The target is a pectinesterase inhibitor domain-containing protein from the plant order Lamiales, possibly a single domain of it: MIMKIHATKPYNLINSTCLNSSYNNPNINYTFCTTSLHAAAPATATLHGLGATSVTLIVRNVTDTRRYTKRLMRNKKWDGYTRQCLADCFHLFSDAIPSAKQAMRDYDEERFNDANVEISSTMDAVSTCENGFKEGRGSSLVSPLKKRNEDLFQLSAMALSVMRMIQTGSA

The starting binder is a nanobody of 115 residues: EVQLVESGGGLVQAGESLRLSCAASGSTSDISVMGWYRQPPGKQREGVAAISNDDVILYAESVKGRFAISKANAKNTVYLQMNSLRPEDTAVYYCKVTKGTRSYWGQGTQVTVSS

Backbone model:
Amino acid sequence: MIMKIHATKPYNLINSTCLNSSYNNPNINYTFCTTSLHAAAPATATLHGLGATSVTLIVRNVTDTRRYTKRLMRNKKWDGYTRQCLADCFHLFSDAIPSAKQAMRDYDEERFNDANVEISSTMDAVSTCENGFKEGRGSSLVSPLKKRNEDLFQLSAMALSVMRMIQTGSA
Amino acid sequence: EVQLVESGGGLVQAGESLRLSCAASGSTSDISVMGWYRQPPGKQREGVAAISNDDVILYAESVKGRFAISKANAKNTVYLQMNSLRPEDTAVYYCKVTKGTRSYWGQGTQVTVSS
Repeated sequence: MIMKIHATKPYNLINSTCLNSSYNNPNINYTFCTTSLHAAAPATATLHGLGATSVTLIVRNVTDTRRYTKRLMRNKKWDGYTRQCLADCFHLFSDAIPSAKQAMRDYDEERFNDANVEISSTMDAVSTCENGFKEGRGSSLVSPLKKRNEDLFQLSAMALSVMRMIQTGSA
Repeated sequence: EVQLVESGGGLVQAGESLRLSCAASGSTSDISVMGWYRQPPGKQREGVAAISNDDVILYAESVKGRFAISKANAKNTVYLQMNSLRPEDTAVYYCKVTKGTRSYWGQGTQVTVSS
């Protein structure tokens, strides 16, 4: 019993796409979505183009986050547990980058089910990385990757939402 | 930390109109989306209309052209004008406000449309 929700301003596609995405998925922040897509996509982008932009942003973000994690690992201030968490995250991101790049190729070829699996795998890697910091130190430990993991999760959720809209015609 | 007060529900005959109101109070800065959901008898809650902080509007297909969502920013209040009501619009209507990834729900107001 899924009702199709119509946007009232079709020419402002970024904002209506983000409203639809955030309305149907509480894990998607409306302002993050609009800010990210307005910064990266042309104002005339199609829905397909917005999905492609989202996947491009995932590839850039996971690549940058892997690089940042490597820089953090060189800092000697971390205790042994935190250092191991960073190493685990580095491996998770290293494995996720080829999958994110394959998601881009699959998306461009409109193999949306395959792209979905690959992007979901990236979301799993992000969650696994972040959960590692929480489990060993209780709730008081703040992950040094928290903001970057949150951003990557948001971008992944946005891409999955756009693909769902394309496949169901819910735009 | 956001409290919602809904009003305007009631019993009406098919073809009549009602206007629902939902006033938000508390920590109301950074509200990004305000909207209305409804739960018909024996059914799951479903979306009705939403309005973003930059005035993008969405409607469920079943209410488009009959319902109008609007807001008064100075009052932190969202409205739902419901025209040409039908018996299938009978439901508990809930206000929902989104701040970041958190959602806040009103207690609901009953709308009953008799034929």

The site lies near the target's N terminus, where a helical stretch carrying N15, S16, L19, N20, S22, Y23 and N24 leads through a loop, N25 to N29, to Y30 in another helix. Nanobody residues are numbered sequentially, not by an antibody scheme. All structures and changes in binding described here are computational predictions, not measurements.

At the outset, S32 of the binder's CDR1 rests against target Y30, and V33 against both L19 and Y30. In CDR2, S52 and D54 hydrogen-bond to target Y30, D54 also bonds to N15, and V56 and L58 lie along the helix around L19. Framework residues Y37 and V48 hydrogen-bond to target Y23. Each variant is built on, and compared with, the best design so far, called the incumbent.

The first variant combines V33->I and L58->I, and predicted binding is improved. Binder I33 covers target L19 and Y30 as valine did, while I58 keeps leucine's contacts with L19 and N20 and adds Y23. In CDR3, T101 also comes to rest on target N29. Isoleucine plausibly fits these largely nonpolar surfaces more closely, though the gain cannot be assigned to either mutation alone. Both are carried forward.

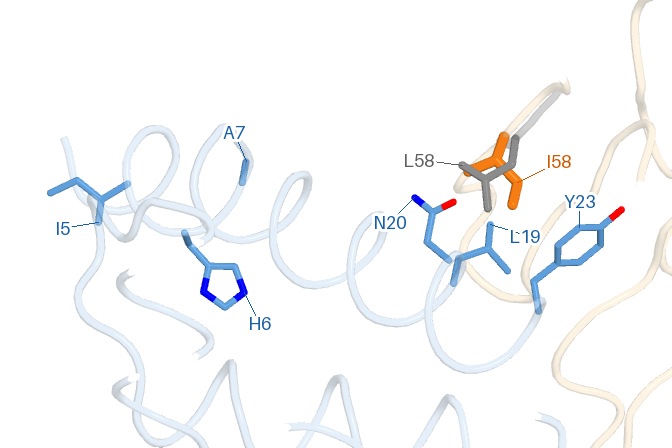
L58->I near target L19, N20 and Y23, with the old side chain in gray, the new one in orange and target residues in blue. In every panel, a dashed line is a polar contact in that particular model; a bond that most other predictions lack is treated as absent in the text.

With I58->R and S103->L, the binder is predicted to bind more weakly. Arginine gains a hydrogen bond to target N20 but gives up Y23, and L103 presses on target P26, which serine only grazed. Binder W36 loses its backbone hydrogen bond to target Y23, and S52 its contact with L19. A long, charged side chain may sit poorly beside L19, but either mutation could be responsible. The incumbent stands.

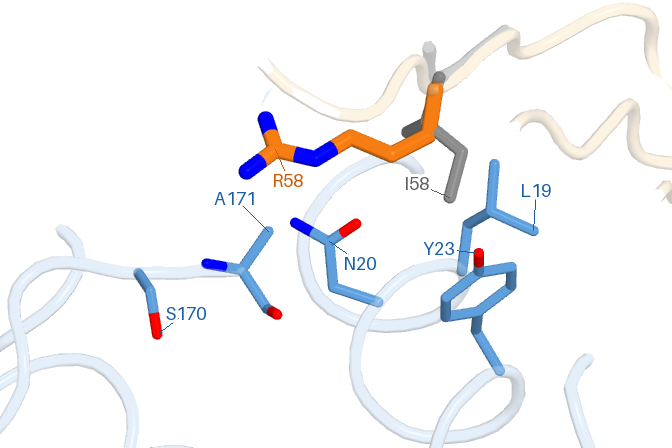
I58->R with target L19, N20 and Y23.

T98->K, in CDR3, is predicted to boost binding. Threonine made no lasting contact, whereas lysine lies against target Y23 and hydrogen-bonds to the backbone of S22, N25 and I28. Carbonyl oxygens exposed where a helix ends are natural partners for an ammonium group, and lysine apparently has the length to reach them. This variant becomes the incumbent.

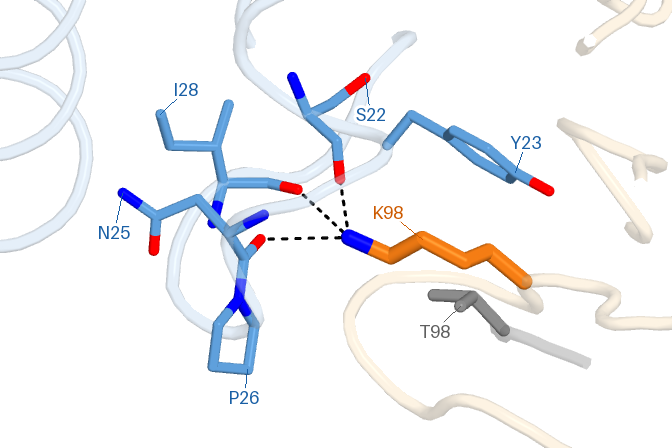
T98->K with target S22, Y23, N25, P26 and I28.

Pairing V56->P with G100->T leaves predicted binding greatly reduced. Binder V56 had covered target N15, S16 and L19, and G100 had skimmed I28 and N29. The variant cannot be placed reliably on the target, so its contacts offer no explanation. Introducing proline or replacing glycine can each restrict a loop's shape, and either might be the cause. Both are discarded.

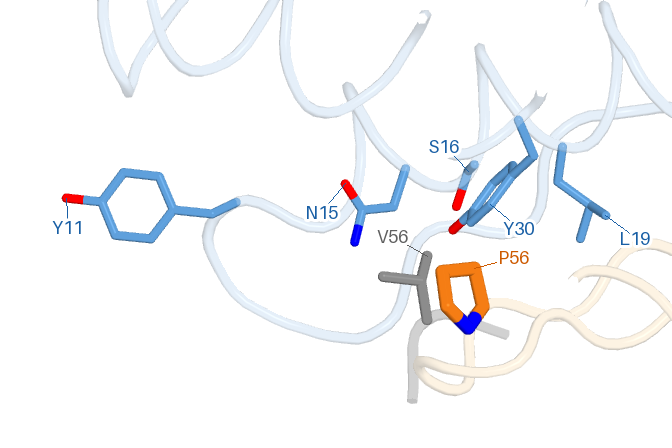
V56->P with target N15, S16 and L19.

For S29->F with N53->D, predicted binding is essentially unchanged. Binder position 29 stays clear of the target with either side chain, and position 53 only brushes target Y30, whether neutral or charged. Neither mutation is kept.

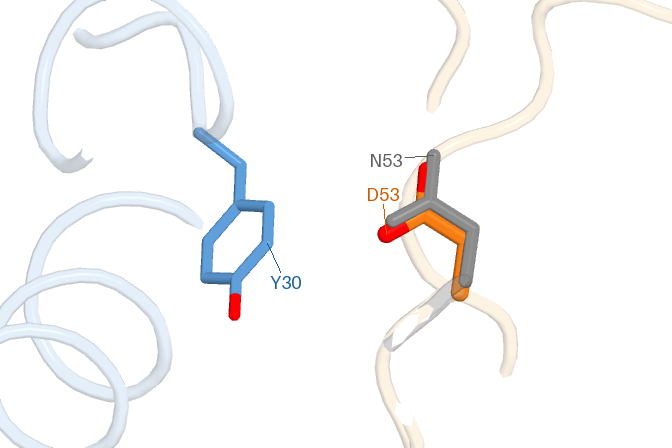
N53->D beside target Y30.

S32->A together with I58->V is predicted to bind about as well as the incumbent. Alanine has less contact with target Y30 than serine had, and valine keeps L19 while letting go of N20. The lost contacts seem to matter little, at least in this combination, and the incumbent is retained.

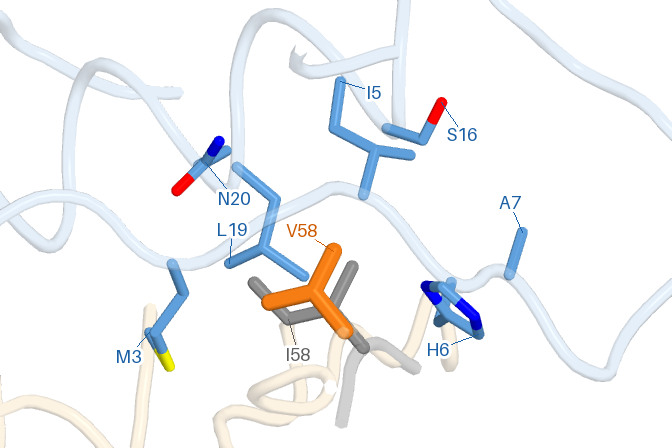
I58->V with target S16, L19 and N20.

The variant carrying S52->G and T101->L is predicted to bind more tightly. Glycine gives up serine's hydrogen bond to target Y30 and now only grazes that residue and L19. Leucine shifts along the target loop, covering N27, I28 and N29 where threonine covered P26, I28 and N29. New hydrogen bonds join the backbone of binder G35 to target Y23, and binder K98 to target S22. Less bulk at 52 may let the surfaces settle together, and leucine may offer the loop a better nonpolar partner, but their contributions are not separated. Both enter the incumbent.

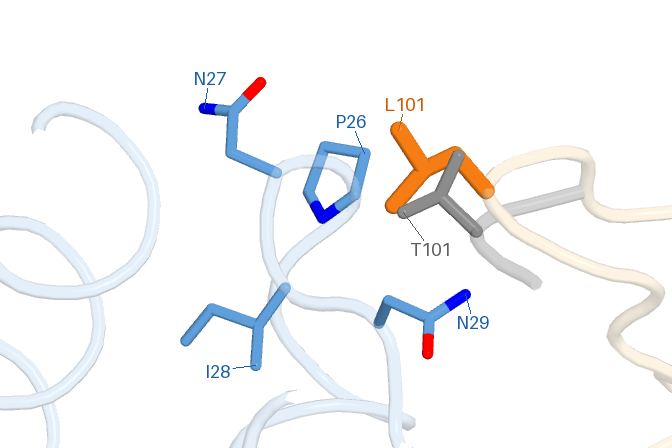
T101->L with target P26, N27, I28 and N29.

D30->G makes no appreciable difference to predicted binding. Binder position 30 has no stable contact with the target before or after, so removing its charge alters little at the interface. The aspartate stays.

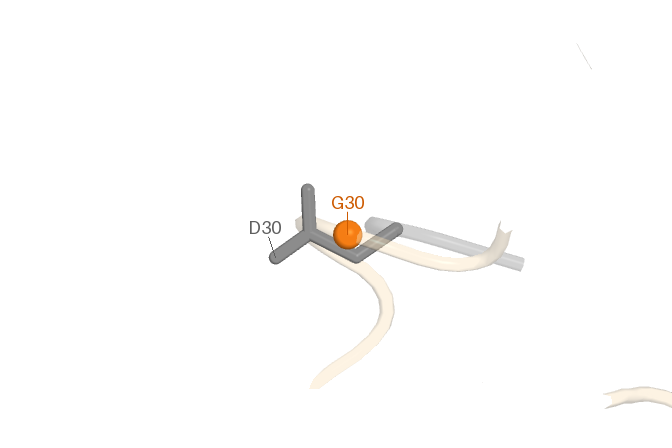
D30->G, with no target residue close enough to be drawn.

I58->F is predicted to diminish binding. Phenylalanine meets the same target residues as isoleucine, L19 and N20, so the contacts alone do not explain the loss. Its broad, rigid ring may fit this helix surface less well than a compact aliphatic group. Isoleucine is retained.

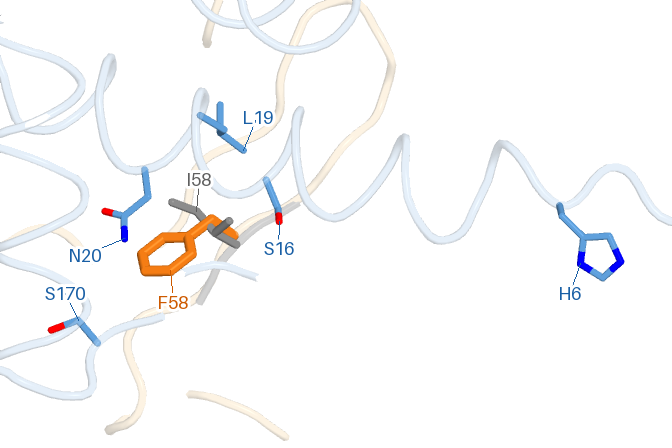
I58->F with target S16, L19 and N20.

With S29->F alone, predicted binding is unchanged. The new ring finds no steady partner on the target. Contacts appear elsewhere, between binder I57 and target T8 and between binder E61 and target K4, but bring no evident benefit, and the mutation is dropped.

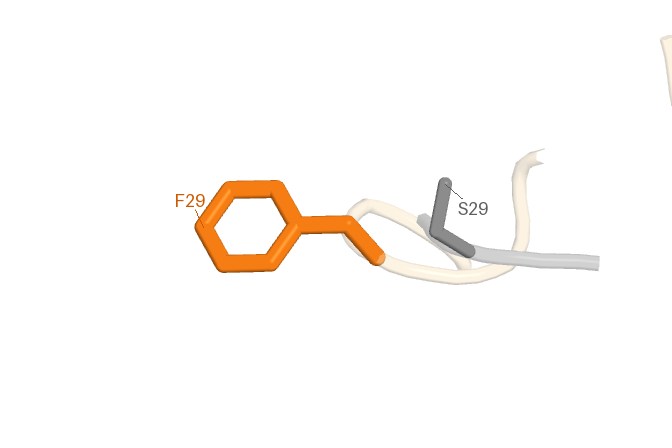
S29->F, with no target residue near enough to show.

Combining D30->G with S32->D also leaves predicted binding about where it was. Binder position 30 remains out of contact, and D32 lightly touches target N29 and Y30 where serine had rested on Y30. As the alanine variant suggested, close packing at 32 appears dispensable. The incumbent stands.

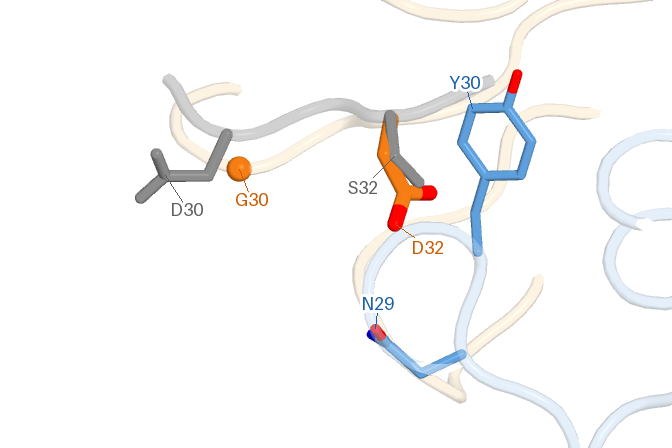
S32->D and D30->G, with target N29 and Y30.

S29->F and D30->G together are predicted to bind no better and no worse. Neither binder position engages the target before or after, consistent with each mutation's behavior alone. Neither is adopted.

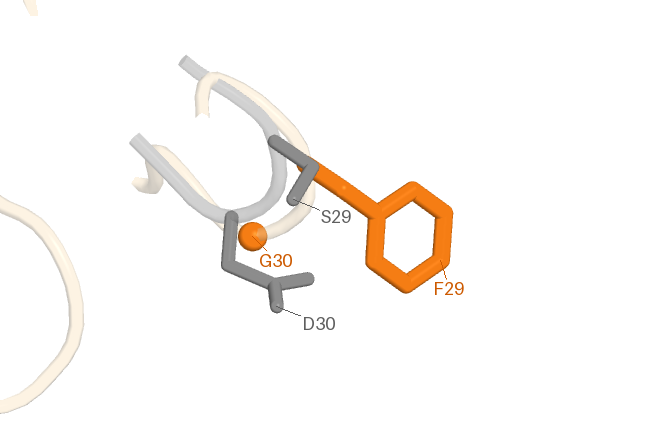
S29->F and D30->G, with no target residue close enough to appear.

After I33->Q, predicted binding is much weaker. In the incumbent, I33 nestles among target L19, S22, Y23 and Y30. Glutamine loses Y30 and forms a hydrogen bond to S22, while binder K98 loses its own bond to that serine. The likely cost is placing a polar amide in a mostly hydrophobic cluster, for which an exchanged hydrogen bond is poor compensation. I33 stays.

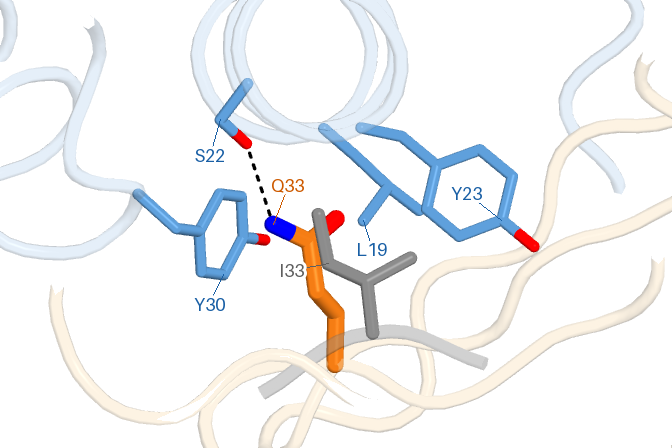
I33->Q among target L19, S22, Y23 and Y30.

The reversion K98->T is predicted to bind worse. Threonine only brushes target Y23, and the hydrogen bonds to S22 and to the backbone of S22, N25 and I28 vanish. This supports the inference that the position needs a long hydrogen-bond donor, and lysine is kept.

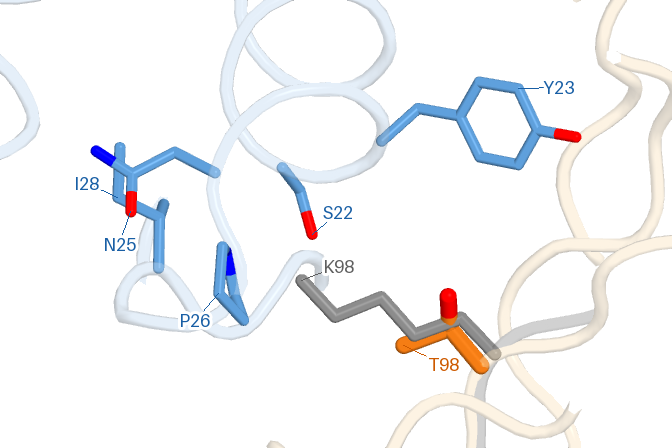
K98->T with target S22, Y23, N25 and I28.

S29->F with N53->D, now applied to the incumbent containing G52 and L101, again leaves predicted binding unchanged. Binder position 29 is still away from the target, and position 53 still at the fringe of target Y30. The pair is set aside.

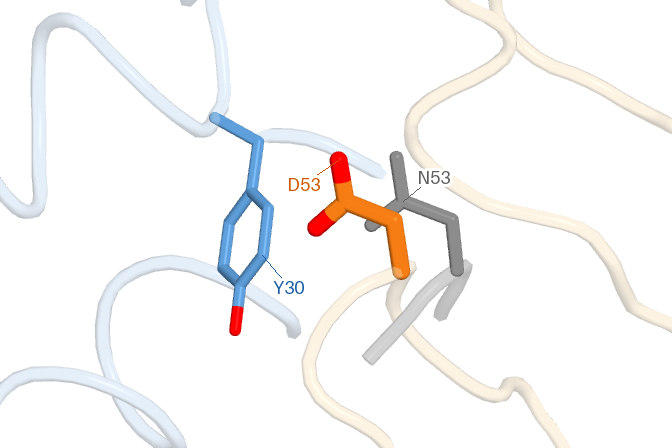
N53->D next to target Y30.

G52->N is predicted to diminish binding sharply. Locally it looks attractive, since asparagine lies against target L19 and hydrogen-bonds to Y30, both of which glycine scarcely reached. However, binder S32 and I33 lose their packing on Y30, and D54 loses its hydrogen bond to target N15. The added bulk seems to wedge the neighbors away, showing why a new contact must be weighed against those it displaces. Glycine remains.

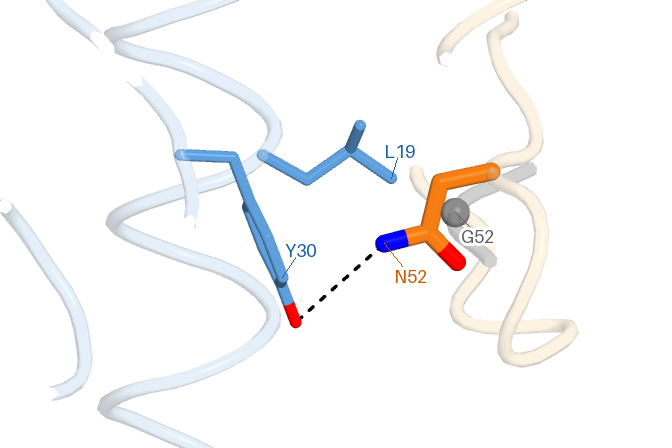
G52->N with target L19 and Y30.

With I33->R, the binder is predicted to bind far more weakly. No dependable complex emerges, so the arginine's contacts are unknown. A large, charged group is probably hard to accommodate where isoleucine sat among target L19, S22, Y23 and Y30, in keeping with the glutamine result. The mutation is rejected.

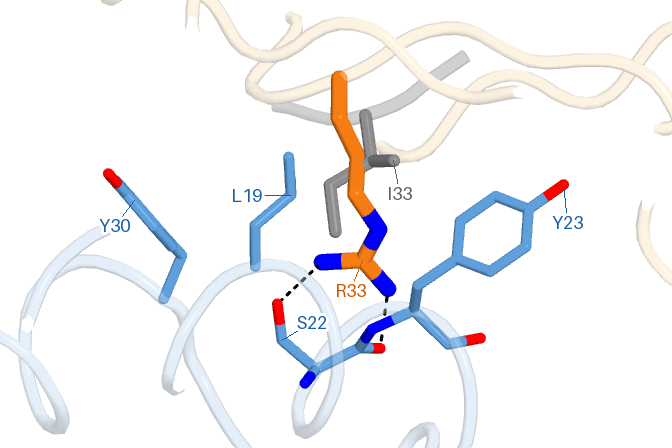
I33->R with target L19, S22, Y23 and Y30.

A50->I leaves predicted binding roughly level. Alanine contacted target Y23, and isoleucine extends this to M3 and L19, while binder I58 also reaches Y23. Against that, binder G35 and W36 lose their backbone hydrogen bonds to Y23, and Y37 its bond to target N24. The gains and losses may simply cancel, and alanine is kept.

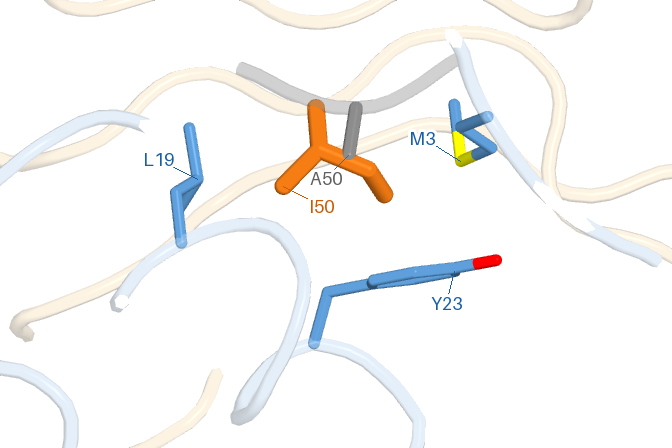
A50->I with target M3, L19 and Y23.

The best design overall carries V33->I, S52->G, L58->I, T98->K and T101->L. It is predicted to bind much more tightly than the starting nanobody, although its modelled interface is only moderately certain.

Its sequence is: EVQLVESGGGLVQAGESLRLSCAASGSTSDISIMGWYRQPPGKQREGVAAIGNDDVIIYAESVKGRFAISKANAKNTVYLQMNSLRPEDTAVYYCKVKKGLRSYWGQGTQVTVSS

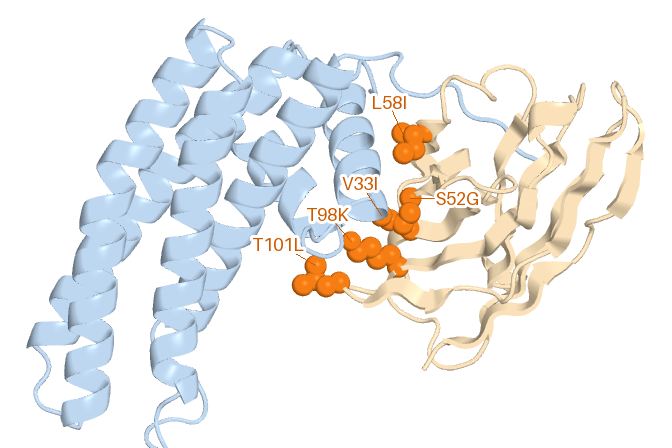
The final complex, with the target in pale blue, the binder in pale orange and the side chains that differ from the start as orange spheres.

Against this target, the predictions favor a binder that covers the patch formed by L19, Y23 and Y30 with compact aliphatic side chains and supplies hydrogen bonds around it. Binder position 33 is best served by isoleucine, and position 58 by isoleucine or perhaps valine. Lysine at 98, reaching the target backbone at S22, N25 and I28, is the most clearly isolated gain. Glycine at 52 and leucine at 101, the latter against target N27 to N29, are favored as a pair. The model also retains binder V56 on the helix, D54 bonded to target N15 and Y30, and G35, W36, Y37 and K96 bonded to target Y23, though their individual worth is not established.

The predictions argue against polar or charged residues at binder position 33, added bulk at 52, an aromatic ring at 58 and shortening K98 to threonine. Arginine at 58, proline at 56 and the mutations that accompanied them are suspect, but were tested only in pairs. The substitutions tried at binder positions 29, 30, 32, 50 and 53 offer no predicted gain.